The target is the chromosome partition protein MukE from Escherichia coli.

Target sequence: MSSTNIEQVMPVKLAQALANPLFPALDSALRSGRHIGLDELDNHAFLMDFQEYLEEFYARYNVELIRAPEGFFYLRPRSTTLIPRSVLSELDMMVGKILCYLYLSPERLANEGIFTQQELYDELLTLADEAKLLKLVNNRSTGSDVDRQKLQEKVRSSLNRLRRLGMVWFMGHDSSKFRITESVFRFGADVRAGDDPREAQRRLIRDGEAMPIENHLQLNDETEENQPDSGEEE

Starting minibinder: EYFNEEKVKAKVKKNVKRRIKLMVQRGASLGEYLKYKSYMHFVLVDDAGIDEEEVDKFLEESYQEALAEA

Here is the predicted structure of the unmutated complex.
């Protein structure tokens, strides 16, 4: 067996990270687009311990390991990355934004922070133009009950996709109930804004209590290079 | 644009004020409040499009009002 000179290509700390029993499953989750929040205590602590070494490791794949100001971790692919990218629909982005608003709402301080799919759907209809939303399911929609049912089904599908990304946890056997994680802040203003997200982060850092917010989701990171997300909106 | 920006702005500001009041009533530490404030400042300014000076004033007034009522 030909062995690589470990001293030339791998710091001791990186070798320790890769040998950790947590790493294989964590790496797989990160590459699939999962955001690792504080609720995943062991994975999060591991990433805190090895962040700078894993940043160098993932850079070899043209991928950035990012720690958001809220403390969650995720991978941000570059246009030349060898790691597959997740693409979220326009509806997925809207659902993510609503989850962010619910996370910050007073209602999250009640009921142990548990929300229902119906509450999510109702909030979407409160803040968005239903007629425009219905055209996502039927571009000729006149507001039929069938179209509303299809929209609600698409919202449920979006929530399931966001669950796989670590944005929510479903509660027990009743998948209609969920708790929202801090990873939903990936869907804040700078996820969809054309503005300089680093300036937004600088404002939060100047307040002295926020870490940098890097709102470059896999779906919109390097938007000029790898972002089919906005194409699905049309 | 799918969202109504005026509805979003009004709803988010109302909810932020209510949540700050609840956090203070429940004895949230200054650190807990400042963490919430810093993220909500970002959301109000960049997501809702509210002027930064207006947001700073709104958040400070909301917090002081909640303290006075506690």
């Amino acid at each position: 067996m030909s062995s690589t000179n470990i001293e030339q290509v791998m710091p001791v700390k990186l070798a320790q990270a890769l040998a950790n029993p947590l790493f294989p499953a964590l790496d797989s989750a990160l590459r699939s687009g999962r955001h690792i929040g504080l609720d995943e205590l062991d994975n999060h602590a591991f990433l805190m311990d090895f962040q700078e070494y894993l940043e160098e490791f993932y850079a070899r794949y043209n991928v950035e390991l990012i720690r958001a100001p809220e403390g969650f971790f995720y991978l941000r692919p570059r246009s030349t990355t060898l790691i597959p990218r997740s693409v979220l629909s326009e509806l997925d982005m809207m659902v993510g934004k609503i989850l962010c608003y619910l996370y910050l709402s007073p209602e999250r301080l009640a009921n142990e922070g548990i929300f229902t799919q119906q509450e999510l759907y109702d909030e979407l209809l409160t803040l968005a133009d239903e007629a425009k939303l219905l055209k996502l399911v039927n571009n000729r929609s006149t507001g039929s009950d069938v179209d509303r049912q299809k929209l609600q089904e698409k919202v449920r599908s979006s929530l399931n996709r966001l669950r796989r990304l670590g944005m929510v946890w479903f509660m027990g056997h009743d998948s209609s109930k969920f708790r929202i994680t801090e990873s939903v802040f990936r869907f804040g203003a700078d996820v969809r804004a054309g503005d300089d997200p680093r300036e937004a982060q600088r404002r939060l850092i100047r307040d002295g209590e926020a870490m940098p917010i890097e709102n470059h989701l896999q779906l919109n990171d390097e938007t000029e290079e790898n972002q089919p997300d906005s194409g699905e909106e049309e | 644009e799918y969202f109504n920006e005026e509805k979003v702005k009004a709803k988010v500001k109302k909810n932020v004020k209510r949540r700050i009041k609840l956090m203070v009533q429940r004895g949230a530490s200054l650190g807990e409040y400042l963490k919430y404030k810093s993220y909500m400042h970002f959301v109000l300014v960049d997501d809702a499009g509210i002027d930064e000076e207006e947001v700073d004033k709104f958040l400070e007034e909301s917090y002081q009002e909640a303290l006075a009522e506690a």

All structures and binding changes described here are computed predictions, not laboratory measurements.

The Y2E, S38Y and F42K variant is compared with the starting design, and its predicted binding is far worse. Y2, in the binder's N-terminal loop, originally hydrogen-bonds to MukE E90 and rests against M94, K132, L133 and L136, while binder S38 and F42 only skim the target from helix 2. The variant cannot be placed reliably, so no single mutation can be blamed. The start remains the template, the design that receives the next mutations.

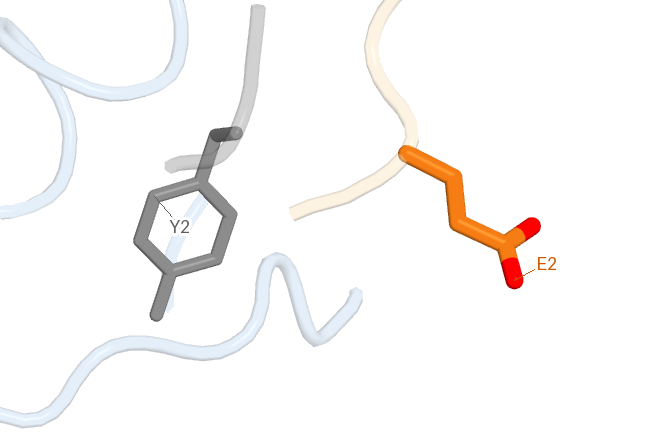
Y2E, with the old binder overlaid on the new pose, the old side chain gray and the new orange; target residues, otherwise blue, are too distant to draw. The close-ups each come from a single predicted structure, whose polar contacts are dashed; some don't hold up in repeat predictions, and the text doesn't count them.

A48L versus the template: much stronger predicted binding. In binder helix 2, alanine makes no consistent contact, whereas leucine just reaches MukE Y101. Binder N15 also gains contact with MukE S105. These small changes hardly explain the gain, though leucine may improve the binder's own packing. A48L is carried forward.

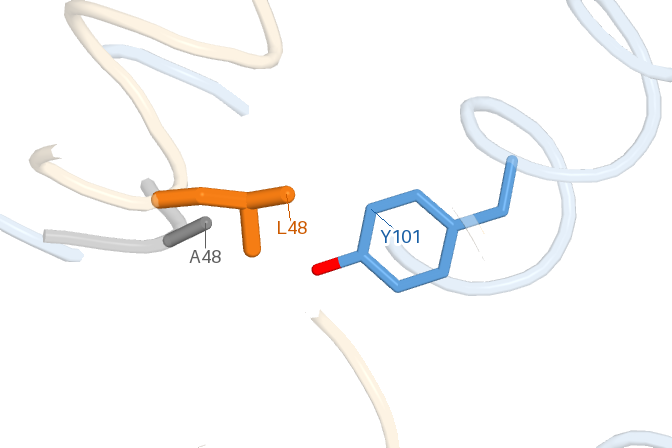
A48L beside MukE Y101.

What Y39L does to predicted binding is improve it. On helix 2, the tyrosine lies against MukE E70, Y103 and F185; leucine keeps E70 and trades the aromatic partners for L104. A smaller aliphatic side chain may fit this largely nonpolar patch more easily. Y39L joins the template.

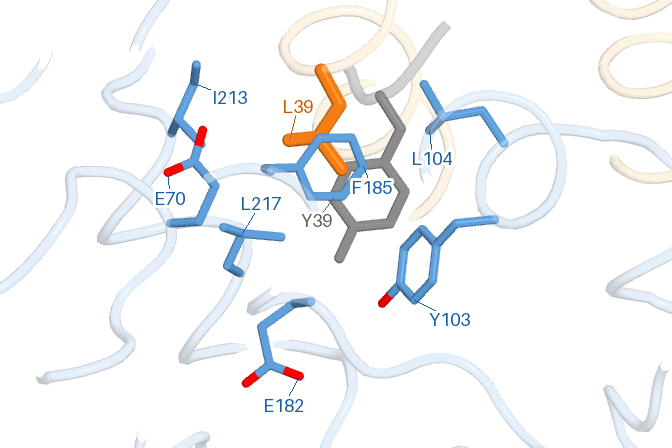
Y39L among MukE residues including E70, Y103, L104 and F185.

Introducing Y2N, K7I and K35E is expected to lower binding sharply. Binder N2 keeps MukE M94 and hydrogen-bonds to E90, but gives up K132 and L133. On the binder's helices, position 7 still only grazes MukE T126 and L127, and position 35 has no lasting partner. Lost packing or the removal of positive charge could be responsible. The template is unchanged.

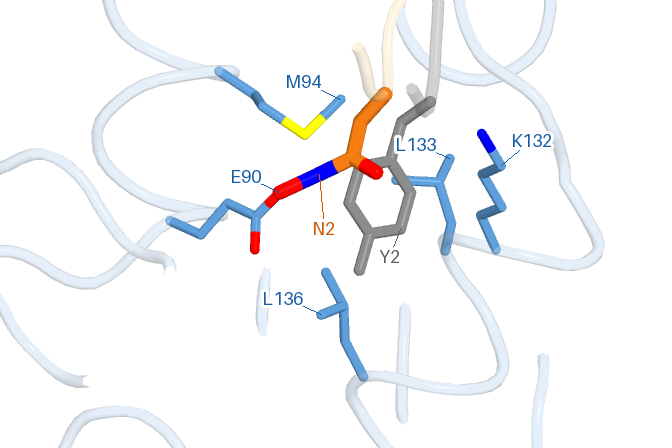
Y2N near MukE E90, M94, K132, L133 and L136.

For F42A, the predicted effect on binding is neutral. The helix 2 phenylalanine only brushes MukE A189, and the alanine meets R206 instead. Binder S38 gains contacts with MukE I205 and R206, while binder D47 loses its polar links to MukE K97 and Y101. The ring seems dispensable here, but the template keeps F42.

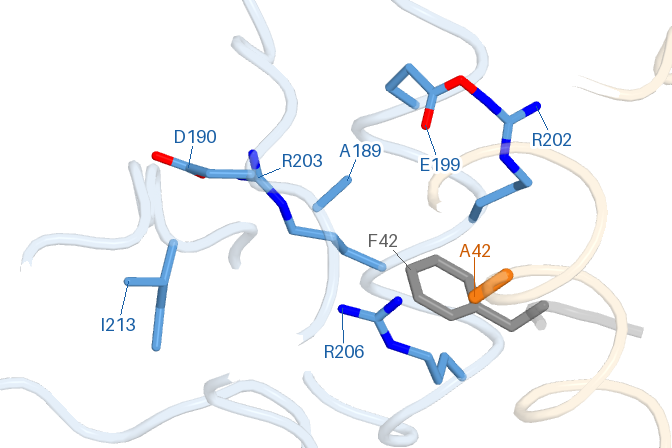
F42A with nearby MukE residues, including A189 and R206.

With Y2S, V8I and R18A, the binder is predicted to hold the target far less firmly. Serine loses the tyrosine's contacts with MukE K132 and L133. In helix 1, I8 keeps the valine's partners, MukE Y101 and L127, while A18 cannot form the salt bridge to MukE E107. The whole binder also shifts, further obscuring each mutation's part. None is kept.

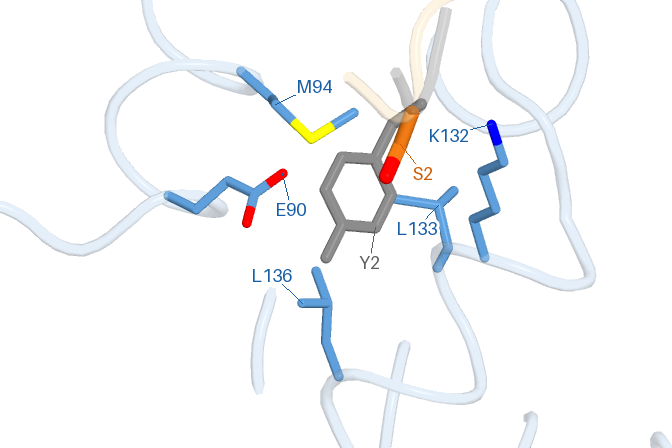
Y2S near MukE E90, M94, K132, L133 and L136.

Set against the template, the N15V variant is predicted to bind far worse. N15, in binder helix 1, sits against MukE P106, and with valine no reliable arrangement of the complex emerges. Valine is branched near the backbone and its side chain cannot hydrogen-bond, either of which might matter. N15 stays.

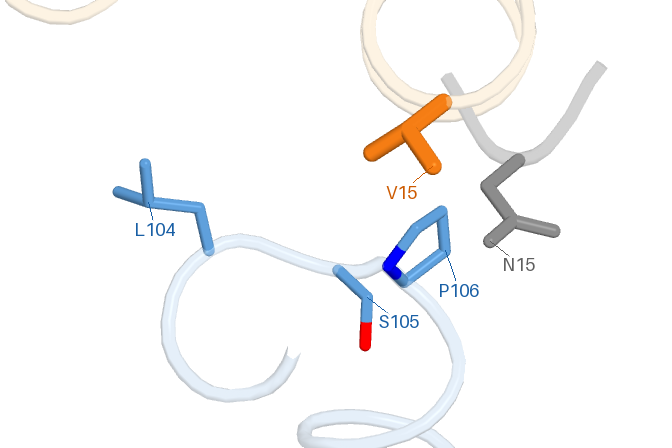
N15V beside MukE L104, S105 and P106.

N15K versus the template: much weaker modelled binding. Lysine retains MukE P106 and adds a salt bridge to E107, yet binder N4 loses its backbone hydrogen bond to MukE L127, and binder D47 its salt bridge to MukE K97. Together with the valine result, this suggests that position 15 needs a compact, neutral polar side chain. The mutation is dropped.

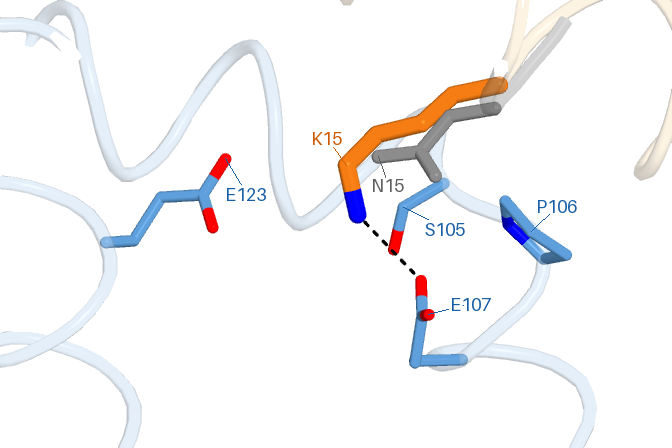
N15K with MukE S105, P106, E107 and E123.

What Y2N alone does to predicted binding is essentially nothing. The binder shifts, and its asparagine loses MukE L133 but keeps M94, K132 and the backbone bond to D129, adding a hydrogen bond to E90. The earlier loss with Y2N therefore probably involves K7I, K35E or the combination. The template retains Y2.

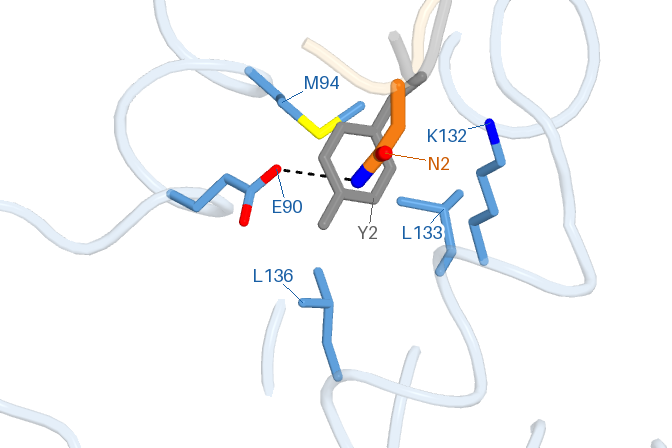
Y2N alone, with MukE E90, M94, K132, L133 and L136.

Introducing K35H is expected to leave binding intact. Neither lysine nor histidine at this helix 2 position makes a persistent contact with MukE, which plausibly explains the indifference. The mutation is not adopted.

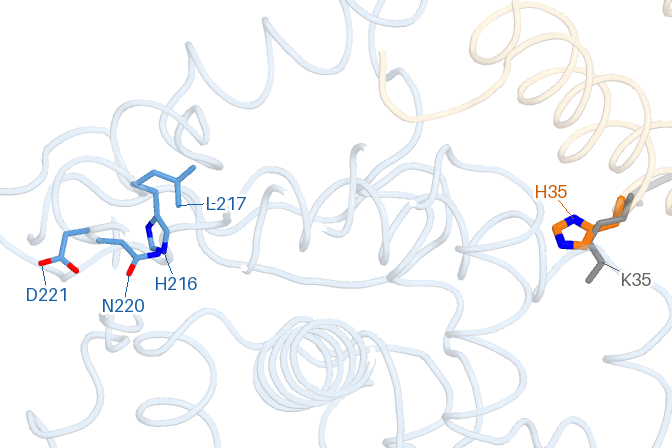
K35H with MukE H216, L217, N220 and D221.

For R18G, the computed effect on binding is slightly favorable. Arginine in helix 1 leans on MukE P106 and pairs with E107; glycine loses the salt bridge and scarcely reaches P106. Meanwhile binder N15 gains MukE S105, and binder Y36 moves its hydrogen bond from the MukE L104 backbone to R108. The contacts do not clearly explain the gain, but the salt bridge appears unnecessary. R18G enters the template.

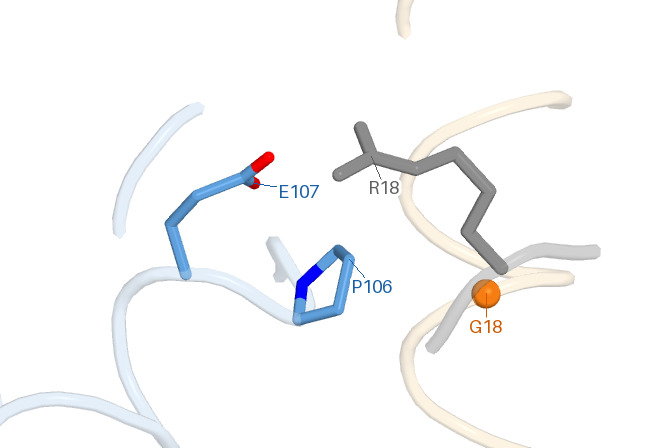
R18G beside MukE P106 and E107.

With G18M, the modelled binder holds the target about as firmly. Methionine restores packing against MukE P106, while binder L22 loses contact with MukE L109. Covering the proline from position 18 seems to bring no net benefit, and G18 stays.

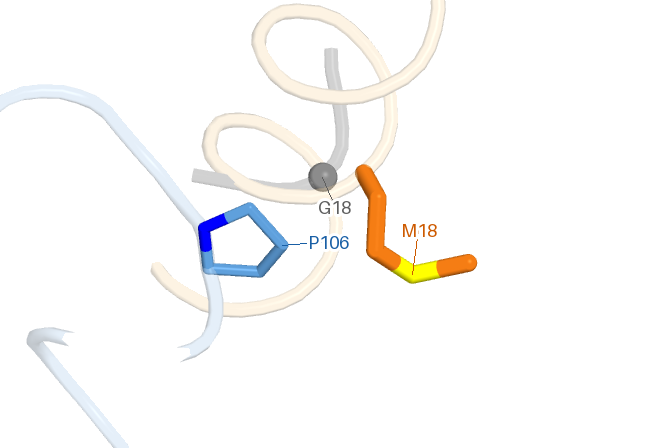
G18M beside MukE P106.

The K7W, Y36I and V43I variant is compared with the template, and its predicted binding is slightly better. In helix 1, W7 settles onto MukE L127, which lysine only grazed. In helix 2, I36 gives up the hydrogen bond to MukE R108 but touches L104 as well as Y103, and binder I43 keeps MukE Y101, L104 and F185. Fuller nonpolar packing is a plausible cause, though no mutation is isolated. All three are carried forward.

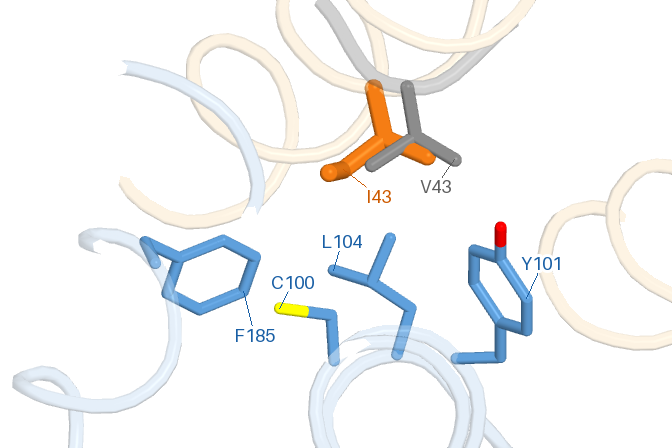
V43I with MukE C100, Y101, L104 and F185.

E1S, W7K and D47A versus the template: equivalent predicted binding. Binder S1 loses the backbone hydrogen bond to MukE K132, and binder K7 hardly reaches MukE L127. In helix 2, A47 meets MukE G188 but forfeits the salt bridge to K97 and hydrogen bonds to Y101 and R192. New contacts, including a backbone bond from binder D46 to MukE D190, may compensate. The template stands.

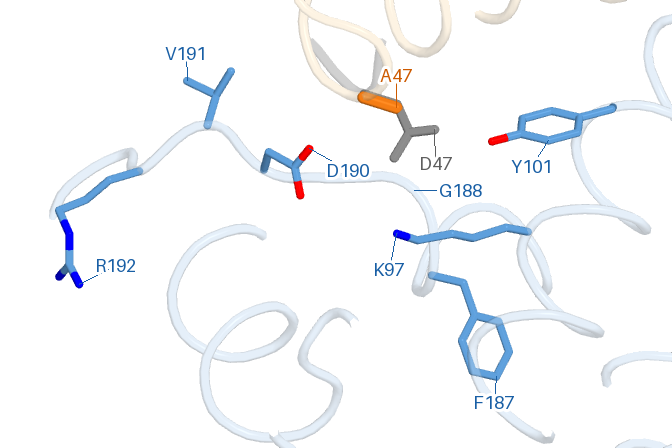
D47A among MukE residues including K97, Y101, G188 and R192.

G49Y does essentially nothing to computed binding. The glycine, in the loop after helix 2, has no regular partner, whereas tyrosine lies against MukE R192 and hydrogen-bonds to the A193 backbone. Extra contact at this edge apparently adds little, and G49 is retained.

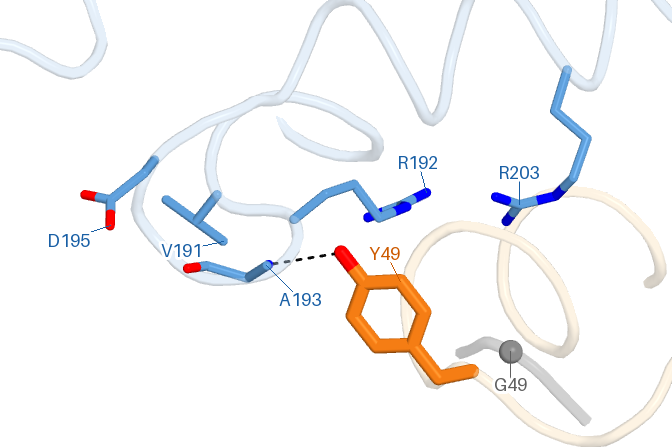
G49Y near MukE residues including R192 and A193.

Introducing F3I is predicted to preserve binding. In the N-terminal loop, phenylalanine spans MukE M94, K97, I98, L127 and A128, while isoleucine reaches only M94 and A128. A smaller hydrophobic side chain seems sufficient, although the template keeps F3.

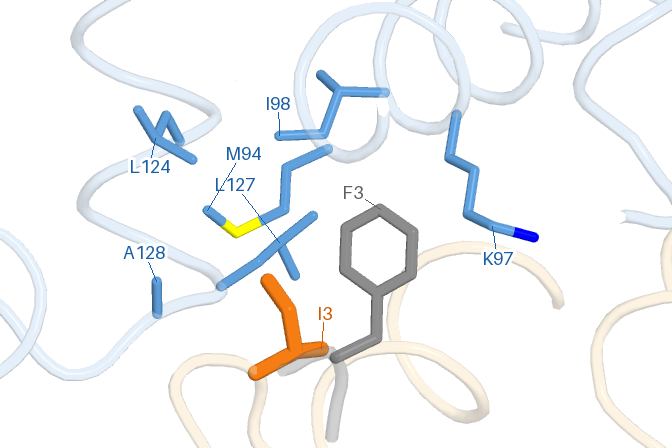
F3I with MukE M94, K97, I98, L124, L127 and A128.

For E1D, N4K and I43W, the predicted effect on binding is strongly unfavorable. In the binder's loop, D1 adds a salt bridge to MukE K132, and K4 adds contacts along MukE T126 to A128. On helix 2, W43 keeps the isoleucine's partners and extends to MukE K97 and C100. However, binder Y2 and N15 lose their hydrogen bonds to MukE E90 and Y101, respectively. Tryptophan may crowd the interface, but the loop mutations could also be responsible. None is retained.

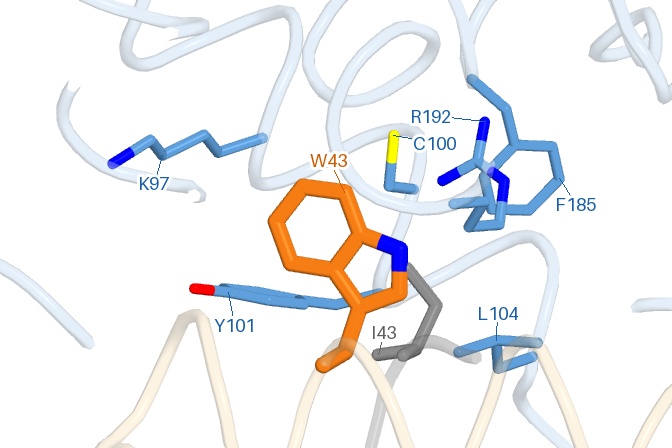
I43W with MukE K97, C100, Y101, L104, F185 and R192.

With W7M, the binder is expected to hold the target just as firmly. Methionine rests on MukE T126 instead of L127, suggesting that this helix 1 position has no strict need for an aromatic ring. The template keeps W7.

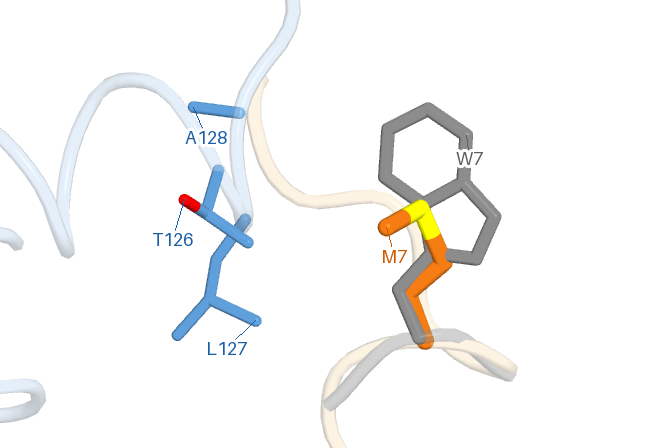
W7M beside MukE T126, L127 and A128.

Compared with the template, the Y2W variant has equivalent predicted binding. Tryptophan covers MukE M94, K132, L133 and L136 as tyrosine does, and also lies against E90 and I213, but the hydrogen bonds to E90 and D129 disappear. Broader packing may offset these losses in the binder's loop. Y2 stays.

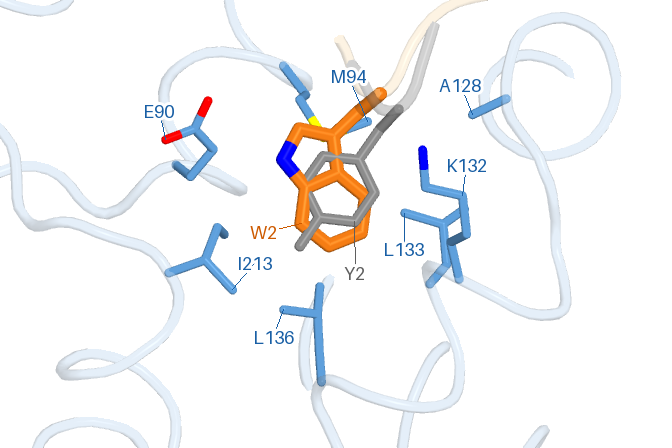
Y2W among MukE residues including E90, M94, K132, L133 and L136.

The best design of the series carries K7W, R18G, Y36I, Y39L, V43I and A48L, and is predicted to bind far better than the start: EYFNEEWVKAKVKKNVKGRIKLMVQRGASLGEYLKIKSLMHFILVDDLGIDEEEVDKFLEESYQEALAEA

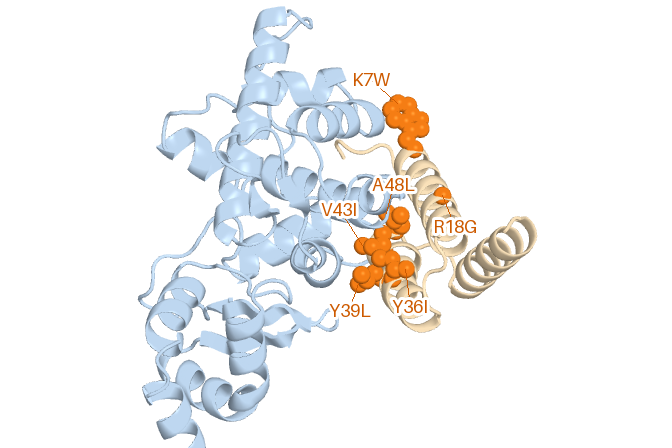
The final complex, with MukE pale blue, the binder pale orange and side chains that differ from the start as orange spheres.

The predictions favor a binder that meets MukE's nonpolar patch at Y101, Y103, L104 and F185 with medium-sized aliphatic side chains on helix 2. Leucine at binder position 48 gives the largest gain, and leucine at 39 also helps. Isoleucines at 36 and 43 are supported only as a group with W7.

On helix 1, the predictions favor asparagine at 15, which in the final model hydrogen-bonds to the MukE Y101 backbone. Position 18 does slightly better with glycine than arginine, and also accepts methionine. Binder K11 pairs with MukE E123, and binder R19, L22 and R26 line the target's Y103 to L109 stretch, though these positions are untested. In the N-terminal loop, binder Y2 and F3 cover the surface around MukE M94; as single mutations, asparagine or tryptophan at 2 and isoleucine at 3 are tolerated.

The predictions argue against valine or lysine at binder position 15, and against the combinations Y2E/S38Y/F42K, Y2N/K7I/K35E, Y2S/V8I/R18A and E1D/N4K/I43W, whose losses cannot be assigned to one mutation. An added salt bridge or a larger contact area does not by itself improve predicted binding to MukE.